Side-chain swaps in an antibody Fv against MK0273

The target is the UPF0235 protein MK0273 from Methanopyrus kandleri: MESPVKEHREGTLIRVRVNPDADTTDLKGVDEWRGVLEVDVAAPPVKGKANRELLEFLGRKLNTTCELVSGEKSREKLVLARDVSVDEVKERLGLR

The starting antibody Fv is: VH: QVQLVQSGAEVKKPGASVKVSCKASGYTFTSDYMHWVRQAPGQGLEWMGYIDPKSSDTNYHQNFKDRVTMTRDTSISTAYMELSRLRSDDTAVYYCARGDGPYKIQPGFEPWGQGTTVTVSS VL: DIVMSQSPSSLSASVGDRVTITCKSSQSLLDEQFGVNFLAWYQQKPGKSPKLLIYWAKRRLSGVPDRFSGSGSGTDFTLTISSLQPEDFATYYCQQSYDGSTFGQGTKLEIK

Backbone model:
Amino acid sequence: MESPVKEHREGTLIRVRVNPDADTTDLKGVDEWRGVLEVDVAAPPVKGKANRELLEFLGRKLNTTCELVSGEKSREKLVLARDVSVDEVKERLGLR
Amino acid sequence: QVQLVQSGAEVKKPGASVKVSCKASGYTFTSDYMHWVRQAPGQGLEWMGYIDPKSSDTNYHQNFKDRVTMTRDTSISTAYMELSRLRSDDTAVYYCARGDGPYKIQPGFEPWGQGTTVTVSS
Amino acid sequence: DIVMSQSPSSLSASVGDRVTITCKSSQSLLDEQFGVNFLAWYQQKPGKSPKLLIYWAKRRLSGVPDRFSGSGSGTDFTLTISSLQPEDFATYYCQQSYDGSTFGQGTKLEIK
Repeated sequence: MESPVKEHREGTLIRVRVNPDADTTDLKGVDEWRGVLEVDVAAPPVKGKANRELLEFLGRKLNTTCELVSGEKSREKLVLARDVSVDEVKERLGLR
Repeated sequence: QVQLVQSGAEVKKPGASVKVSCKASGYTFTSDYMHWVRQAPGQGLEWMGYIDPKSSDTNYHQNFKDRVTMTRDTSISTAYMELSRLRSDDTAVYYCARGDGPYKIQPGFEPWGQGTTVTVSS
Repeated sequence: DIVMSQSPSSLSASVGDRVTITCKSSQSLLDEQFGVNFLAWYQQKPGKSPKLLIYWAKRRLSGVPDRFSGSGSGTDFTLTISSLQPEDFATYYCQQSYDGSTFGQGTKLEIK
């Protein structure tokens, strides 16, 4: 079982798999085998719209700035949540 | 807040050994690797190797592996680098730096110690 | 070792200039698991320890002025200073951390 979150000196890294064009933007859960957080995004996968929606969603949930580290054109992304601990991310996203 | 503080300057004769200490504070000493880098006068940076403070595992650069020993004492959050059979071309500033291990996900080397000048007089 | 080739070896520029330093590795530094390049840039002033500026090729360390930017992927990387300031007089190093670590030979930036 792998955690989708990992400590980073500038915050917490979150491995995410995005399903674009969903009806609502919502946290779907954790794929513990892959160690990824699954997120539906209510935005098309064009011109960075899905990425922006994802980062805004996570930023609101975590009350911090979220930035895309890698995976701009991939469903699998690495996100940095600035200035929050792994424990804070787990608590705010309801992960255990 | 995060600091690496190194032992003071050393003057050695050829054939001797030197042991430089690096005391860490402001973070969990065993959570990251400790790297050693040296810089000869007017020259660039030369990576010597690392130690994992948690396991004691080391990885030495080929140029140093028969003369360098890296150790640590977790009870005082201190890493050590010992270089034996010193030569005049070992004259350099020796740095410790907090850095990545095999999983390579943290930032590069940050922070660095203040450096320890080792002079090997012929 | 992965060889890191920096150019130029030295460079003179004026305050306000845009400066570009390049670094080439002998093999790809792209990690496919995390999708990042294990390439960093350091600034070192005379008599001081190096300071990390950029990691993962492109990501600025917190507190580093935004006139510093990194670009590139795979084997070819660039550090850019968009508007040179007097305090940017220093030597700059690239570093690979893909396999052990290797530094470029350095680029000395002199301000006229």

Binder residues are marked HC (heavy chain) or LC (light chain) and numbered sequentially along each chain. Unmarked residues belong to the target.

The site combines a target loop, H8, R9 and E10, with neighboring strands. These offer hydrophobic side chains, including L13, V69, L78 and L80, among the polar or charged K6, R15, E67, S70 and R82. All structures and binding effects here are computed, not measured, and may be mistaken. Each design is compared with its parent, the best design so far, beginning with the starting Fv.

1. The bottom line on HC Q106->D / LC R60->Y / LC S62->R is much poorer predicted binding. In the parent, HC Q106 hydrogen-bonds to the target backbone at E7 and R9, LC S62 bonds through its backbone to E10, and LC R60 grazes E10. The variant cannot be placed reliably on the target, so its contacts are unknown and no single swap takes the blame.

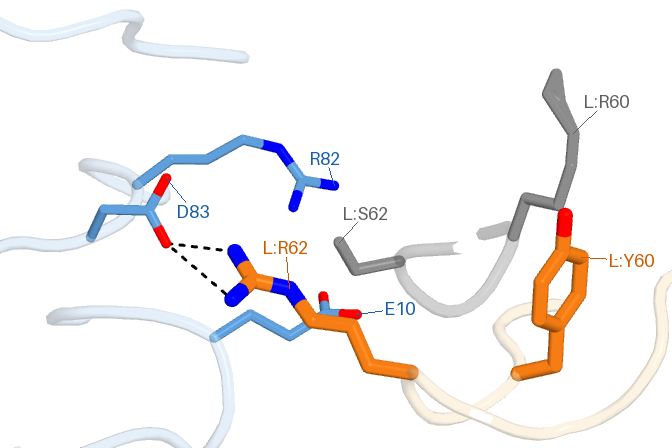
LC S62->R and LC R60->Y near target E10, R82 and D83, with old side chains gray, new ones orange and target residues blue. These views use one predicted model apiece and draw its polar contacts as dashes; the discussion ignores those that don't recur across predictions.

2. Were the binder to take on HC R98->E / LC V36->N / LC L61->H, the predicted result would be a large loss of binding. HC R98 lies against the like-charged target R9, while LC V36 skims V69 and S70, and LC L61 skims E10. An acid beside R9 looks attractive, but the combination yields no dependable complex in which to check that pairing.

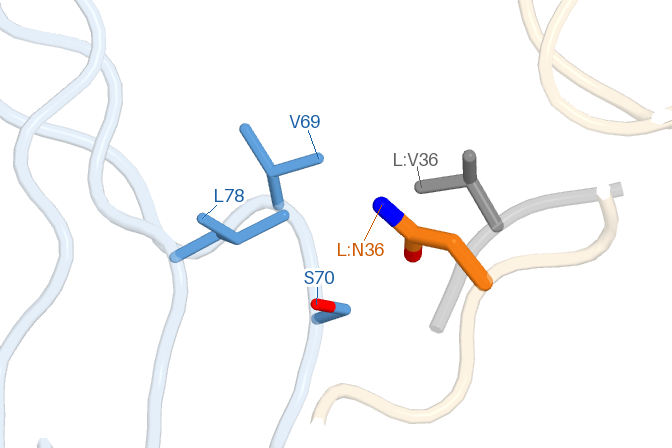
LC V36->N with target V69, S70 and L78.

3. If the binder is edited by HC Q106->E / HC G108->W / LC Y55->R, it is expected to bind far less strongly. All three parent residues hydrogen-bond to the target loop, with the framework residue LC Y55 reaching H8 and E10. The new arrangement is uncertain, though replacing glycine with tryptophan or removing the tyrosine ring could disturb this close fit.

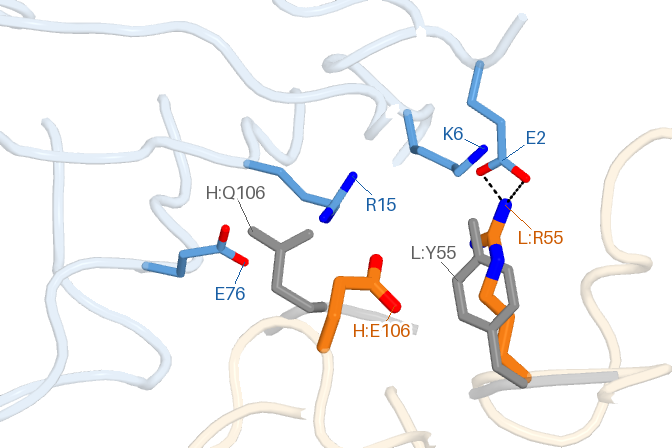
HC Q106->E and LC Y55->R with target E2, K6, R15 and E76, the parent overlaid on the new pose.

4. For HC G99->Y / HC G108->E / LC W56->S, the prediction is much poorer binding. LC W56 normally rests against target H8, L13 and V69, and both glycines sit by R9. Serine cannot cover the same surface, and larger residues may crowd the loop, but without a trustworthy pose these remain inferences.

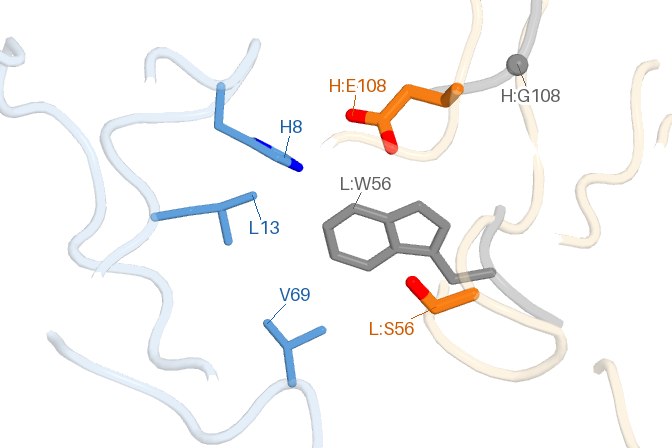
LC W56->S and HC G108->E with target H8, L13 and V69.

5. Taking on HC Q106->W / LC W56->L / LC R60->K would bring a large predicted loss of binding. Leucine keeps LC 56 hydrophobic but lacks the broad ring that spans target H8, L13 and V69. The hydrogen-bonding amide of HC Q106 also disappears, and no reliable structure emerges to separate the effects.

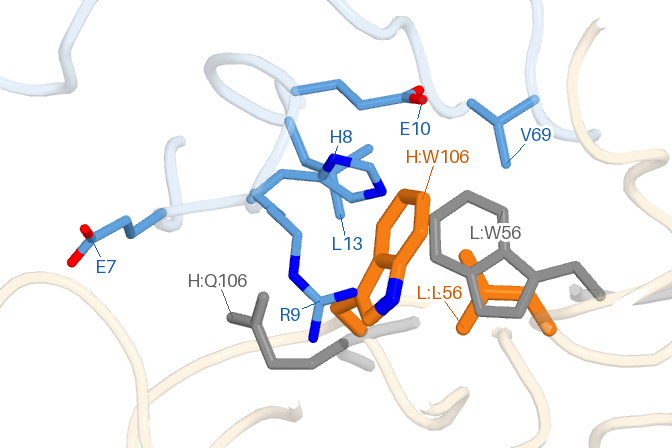
HC Q106->W and LC W56->L with target E7, H8, R9, E10, L13 and V69.

6. With HC Q106->E / LC W56->L / LC S62->Y, the binder is predicted to hold the target far less strongly. Its placement is again unresolved. Besides the missing tryptophan ring, one possible cost is that glutamate cannot donate hydrogen bonds to the target backbone as HC Q106 can.

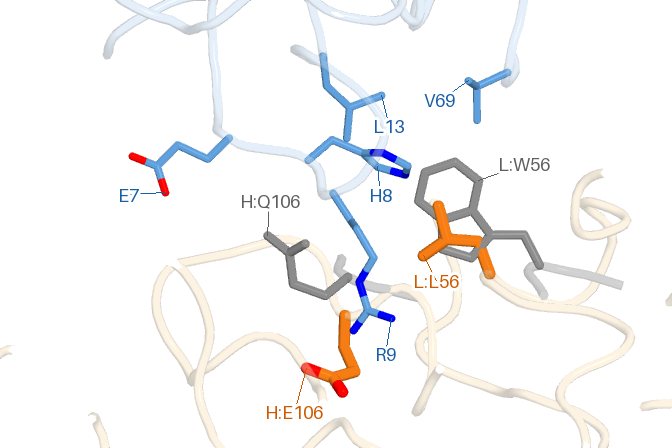
LC W56->L and HC Q106->E with target E7, H8, R9, L13 and V69.

7. The computed verdict on HC R98->Y / HC P107->T / LC Y55->K is much poorer binding. In the parent, HC P107 and LC Y55 both lean on target H8, and HC R98 meets R9. Changing them together may unsettle the grip on this loop, though the model is too uncertain to show how. The starting Fv remains the parent.

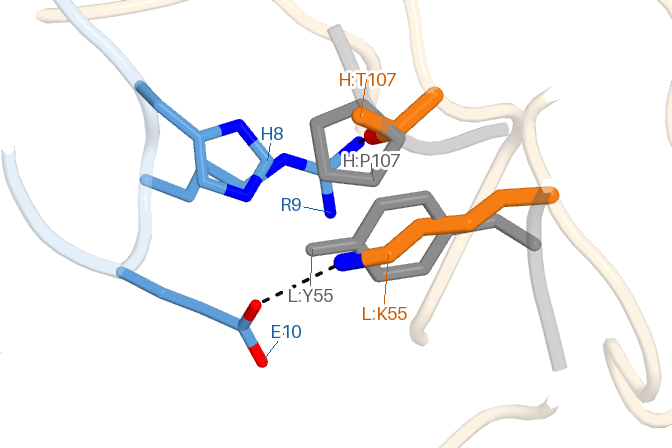
LC Y55->K and HC P107->T with target H8, R9 and E10.

8. Were the binder to adopt HC P107->S / LC D31->N / LC Q33->E, predicted binding would improve greatly. Where proline only nestles against target H8 and R9, HC S107 hydrogen-bonds to H8 and, through its backbone, to R9. Serine supplies a hydroxyl and a backbone NH, both absent from proline. LC E33 turns a glancing contact with target R15 into a salt bridge, while LC 31 has no steady contact in either form. The new bonds plausibly outweigh losses elsewhere, including the HC D32 salt bridge to R9, but the swaps share the credit. This design becomes the parent.

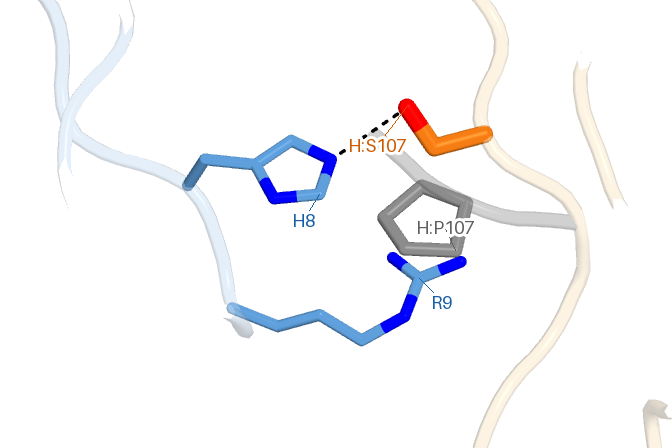
HC P107->S with target H8 and R9.

9. If edited by LC G35->K, the binder is expected to bind about as strongly. Glycine and lysine alike only brush target S70, so the added charge finds no partner. LC R59 gains contact with L80, to no evident benefit, and the parent stays.

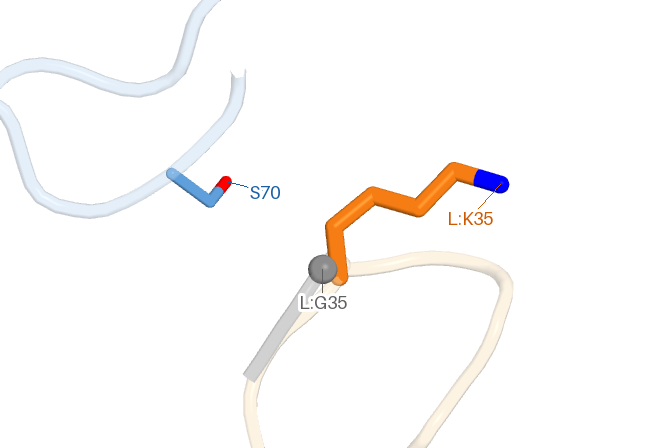
LC G35->K with target S70.

10. The bottom line on HC E110->D is essentially unaffected predicted binding. The shorter acid draws back from target R9, while HC R98 settles against R9 and LC E33 adds a backbone hydrogen bond to R15. These shifts may offset one another. The swap is not kept.

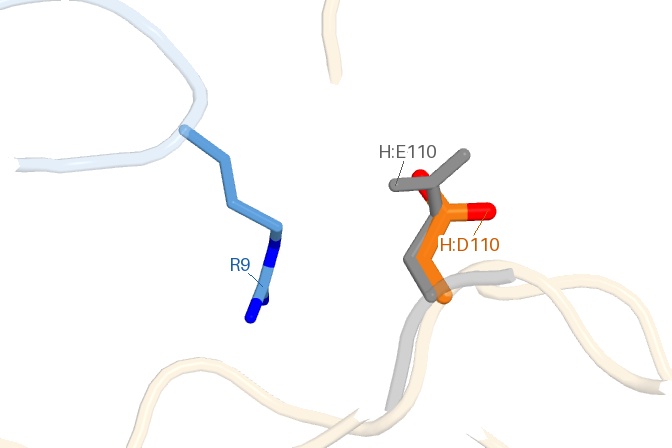
HC E110->D with target R9.

11. Adopting HC G108->W / LC F34->D / LC R60->D would cause a large loss of modelled binding. In the parent, LC F34 bonds through its backbone to target S70, while HC G108 and LC R60 lightly touch R9 and E10, respectively. No convincing complex forms, and these modest contacts do not explain so large a drop.

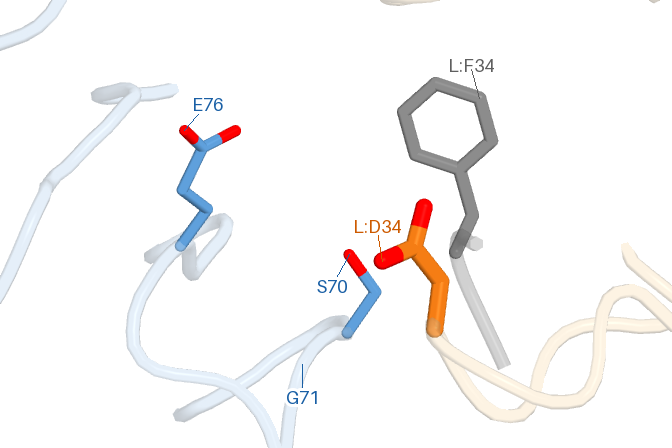
LC F34->D with target S70, G71 and E76, the parent overlaid on the new pose.

12. Edited by LC V36->M / LC Y55->S / LC L61->H, the binder is predicted to bind far less strongly. LC Y55 lies against target H8 and hydrogen-bonds to E10, which LC L61 also contacts. Serine keeps a hydroxyl but lacks tyrosine's ring and reach. That is one plausible cause, although the variant has no reliable pose.

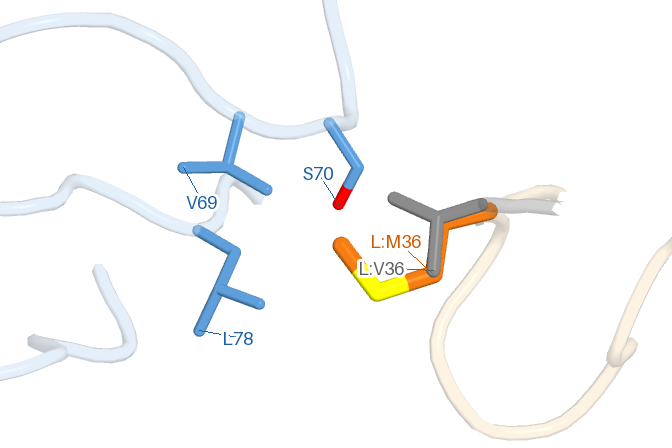
LC V36->M with target V69, S70 and L78.

13. For LC F34->Y, the prediction is little change in binding. Tyrosine retains the backbone hydrogen bond to target S70 and adds packing against K6, R15 and L78. However, HC I105 loses contact with L13, and HC D32 approaches the like-charged E7, perhaps cancelling the gain. The parent keeps phenylalanine.

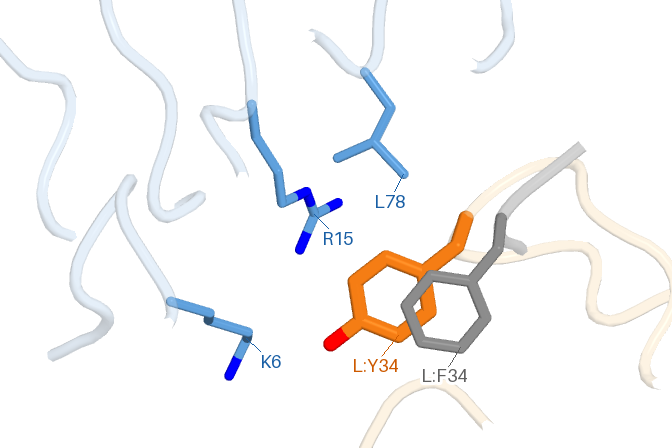
LC F34->Y with target K6, R15 and L78.

14. Were the binder to take on LC R59->T, the result would be a large improvement in predicted binding. Arginine forms a salt bridge with target E67 and hydrogen-bonds to the L68 backbone, but also sits near the positive R82. Threonine merely grazes E67, L80 and R82. Elsewhere, LC R60 gains a backbone hydrogen bond to R82, HC D32 and HC R98 re-engage R9, and LC E33 loses its bridge to R15. Relief of repulsion and a resettled interface seem to be worth more than arginine's bonds. This becomes the parent.

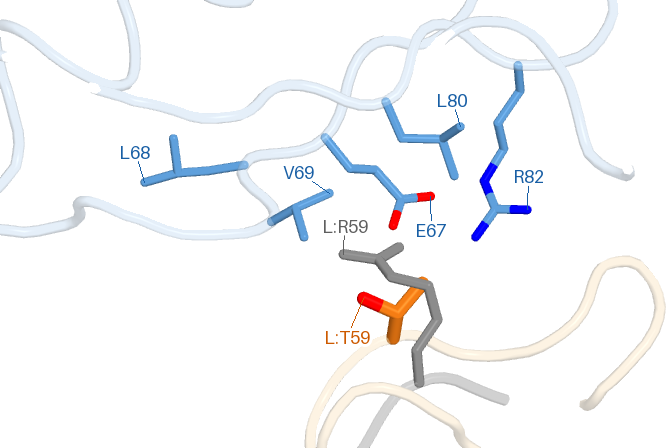
LC R59->T with target E67, L68, V69, L80 and R82.

15. If the binder receives HC I105->L / LC G35->K / LC T59->I, it is expected to bind more strongly. LC I59 now packs against target V69, a hydrophobic match that keeps the position uncharged. HC L105 touches L13 more lightly than isoleucine does, and LC 35 still only skims S70. Meanwhile, HC S107 engages H8 and R9 more fully, LC F34 meets R15, and LC V36 loses its packing against V69. LC I59 is a plausible contributor, especially as the lysine alone is neutral in design 9, but it is not tested separately. All three swaps carry forward.

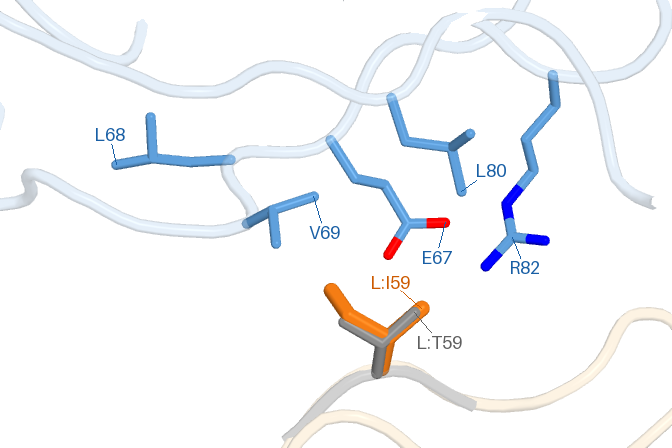
LC T59->I with target E67, L68, V69, L80 and R82.

16. The computed verdict on HC Q106->P is roughly unchanged binding. In this background, neither residue contacts the target steadily, which may explain the tolerance. HC D32 and HC D100 lose their salt bridges to target R9, while HC S107 and HC E110 gain backbone hydrogen bonds to it and LC E33 pairs with R15 again. The parent stays.

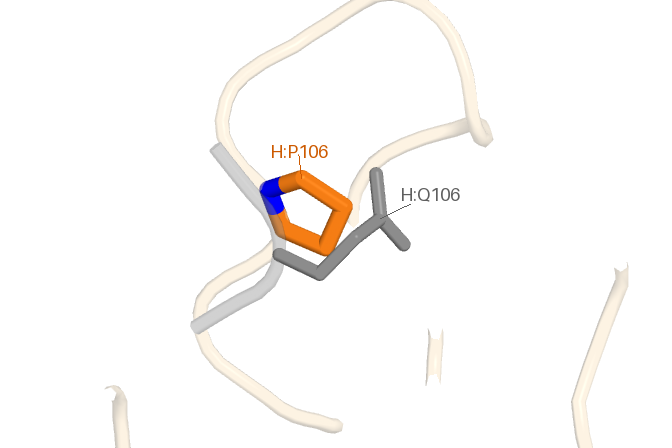
HC Q106->P, with no target residue close enough to draw.

17. Taking on LC K58->S would leave predicted binding about the same. Lysine lies against target V69 and hydrogen-bonds to its backbone, whereas serine makes no lasting contact. Some contacts with H8, R9 and E10 also disappear, so the structure does not explain the neutral result. The swap is not kept.

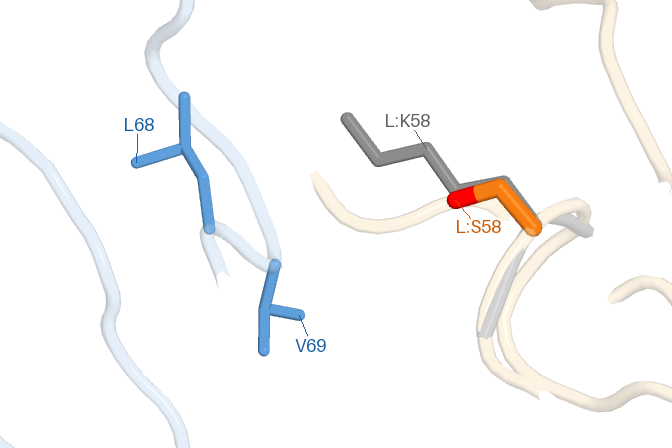
LC K58->S with target L68 and V69.

Design 15 ranks best overall, with a confidently modelled interface and far better predicted binding than the start. It carries HC I105->L / HC P107->S / LC D31->N / LC Q33->E / LC G35->K / LC R59->I.

Its sequence is: VH: QVQLVQSGAEVKKPGASVKVSCKASGYTFTSDYMHWVRQAPGQGLEWMGYIDPKSSDTNYHQNFKDRVTMTRDTSISTAYMELSRLRSDDTAVYYCARGDGPYKLQSGFEPWGQGTTVTVSS VL: DIVMSQSPSSLSASVGDRVTITCKSSQSLLNEEFKVNFLAWYQQKPGKSPKLLIYWAKIRLSGVPDRFSGSGSGTDFTLTISSLQPEDFATYYCQQSYDGSTFGQGTKLEIK

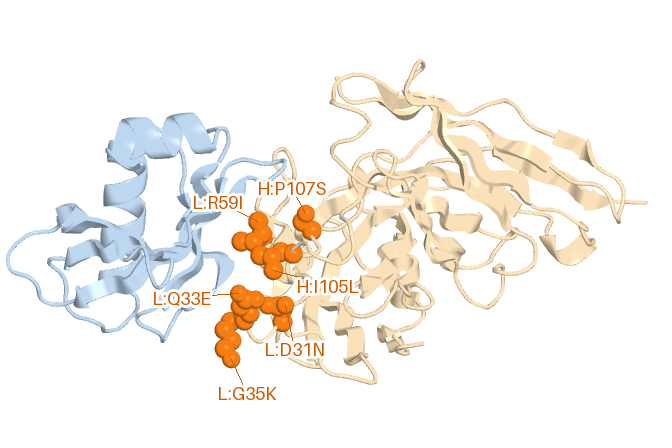
The whole final complex, with the target pale blue, the binder pale orange and side chains that differ from the start as orange spheres.

At the target loop, the predictions favor polar partners: a small hydrogen-bonding residue at HC 107 for H8 and R9, glycine at HC 108, and acids at HC 32 and HC 100 for R9, although other bonds appear able to replace those salt bridges. They also favor keeping the aromatic LC Y55 against H8 and E10, and LC W56 across H8, L13 and V69.

On the strands, the clearest predicted preference is for an uncharged residue at LC 59, threonine or isoleucine, with the latter reaching V69. Phenylalanine and tyrosine serve about equally at LC 34, near R15 and L78. LC 35, LC 58, HC 106 and HC 110 tolerate the single swaps tried.

The predictions argue against arginine at LC 59, close to target R82. They also caution against removing the rings at LC 55 or LC 56, enlarging HC G108, or altering LC 60 to LC 62, though that evidence comes entirely from combined swaps.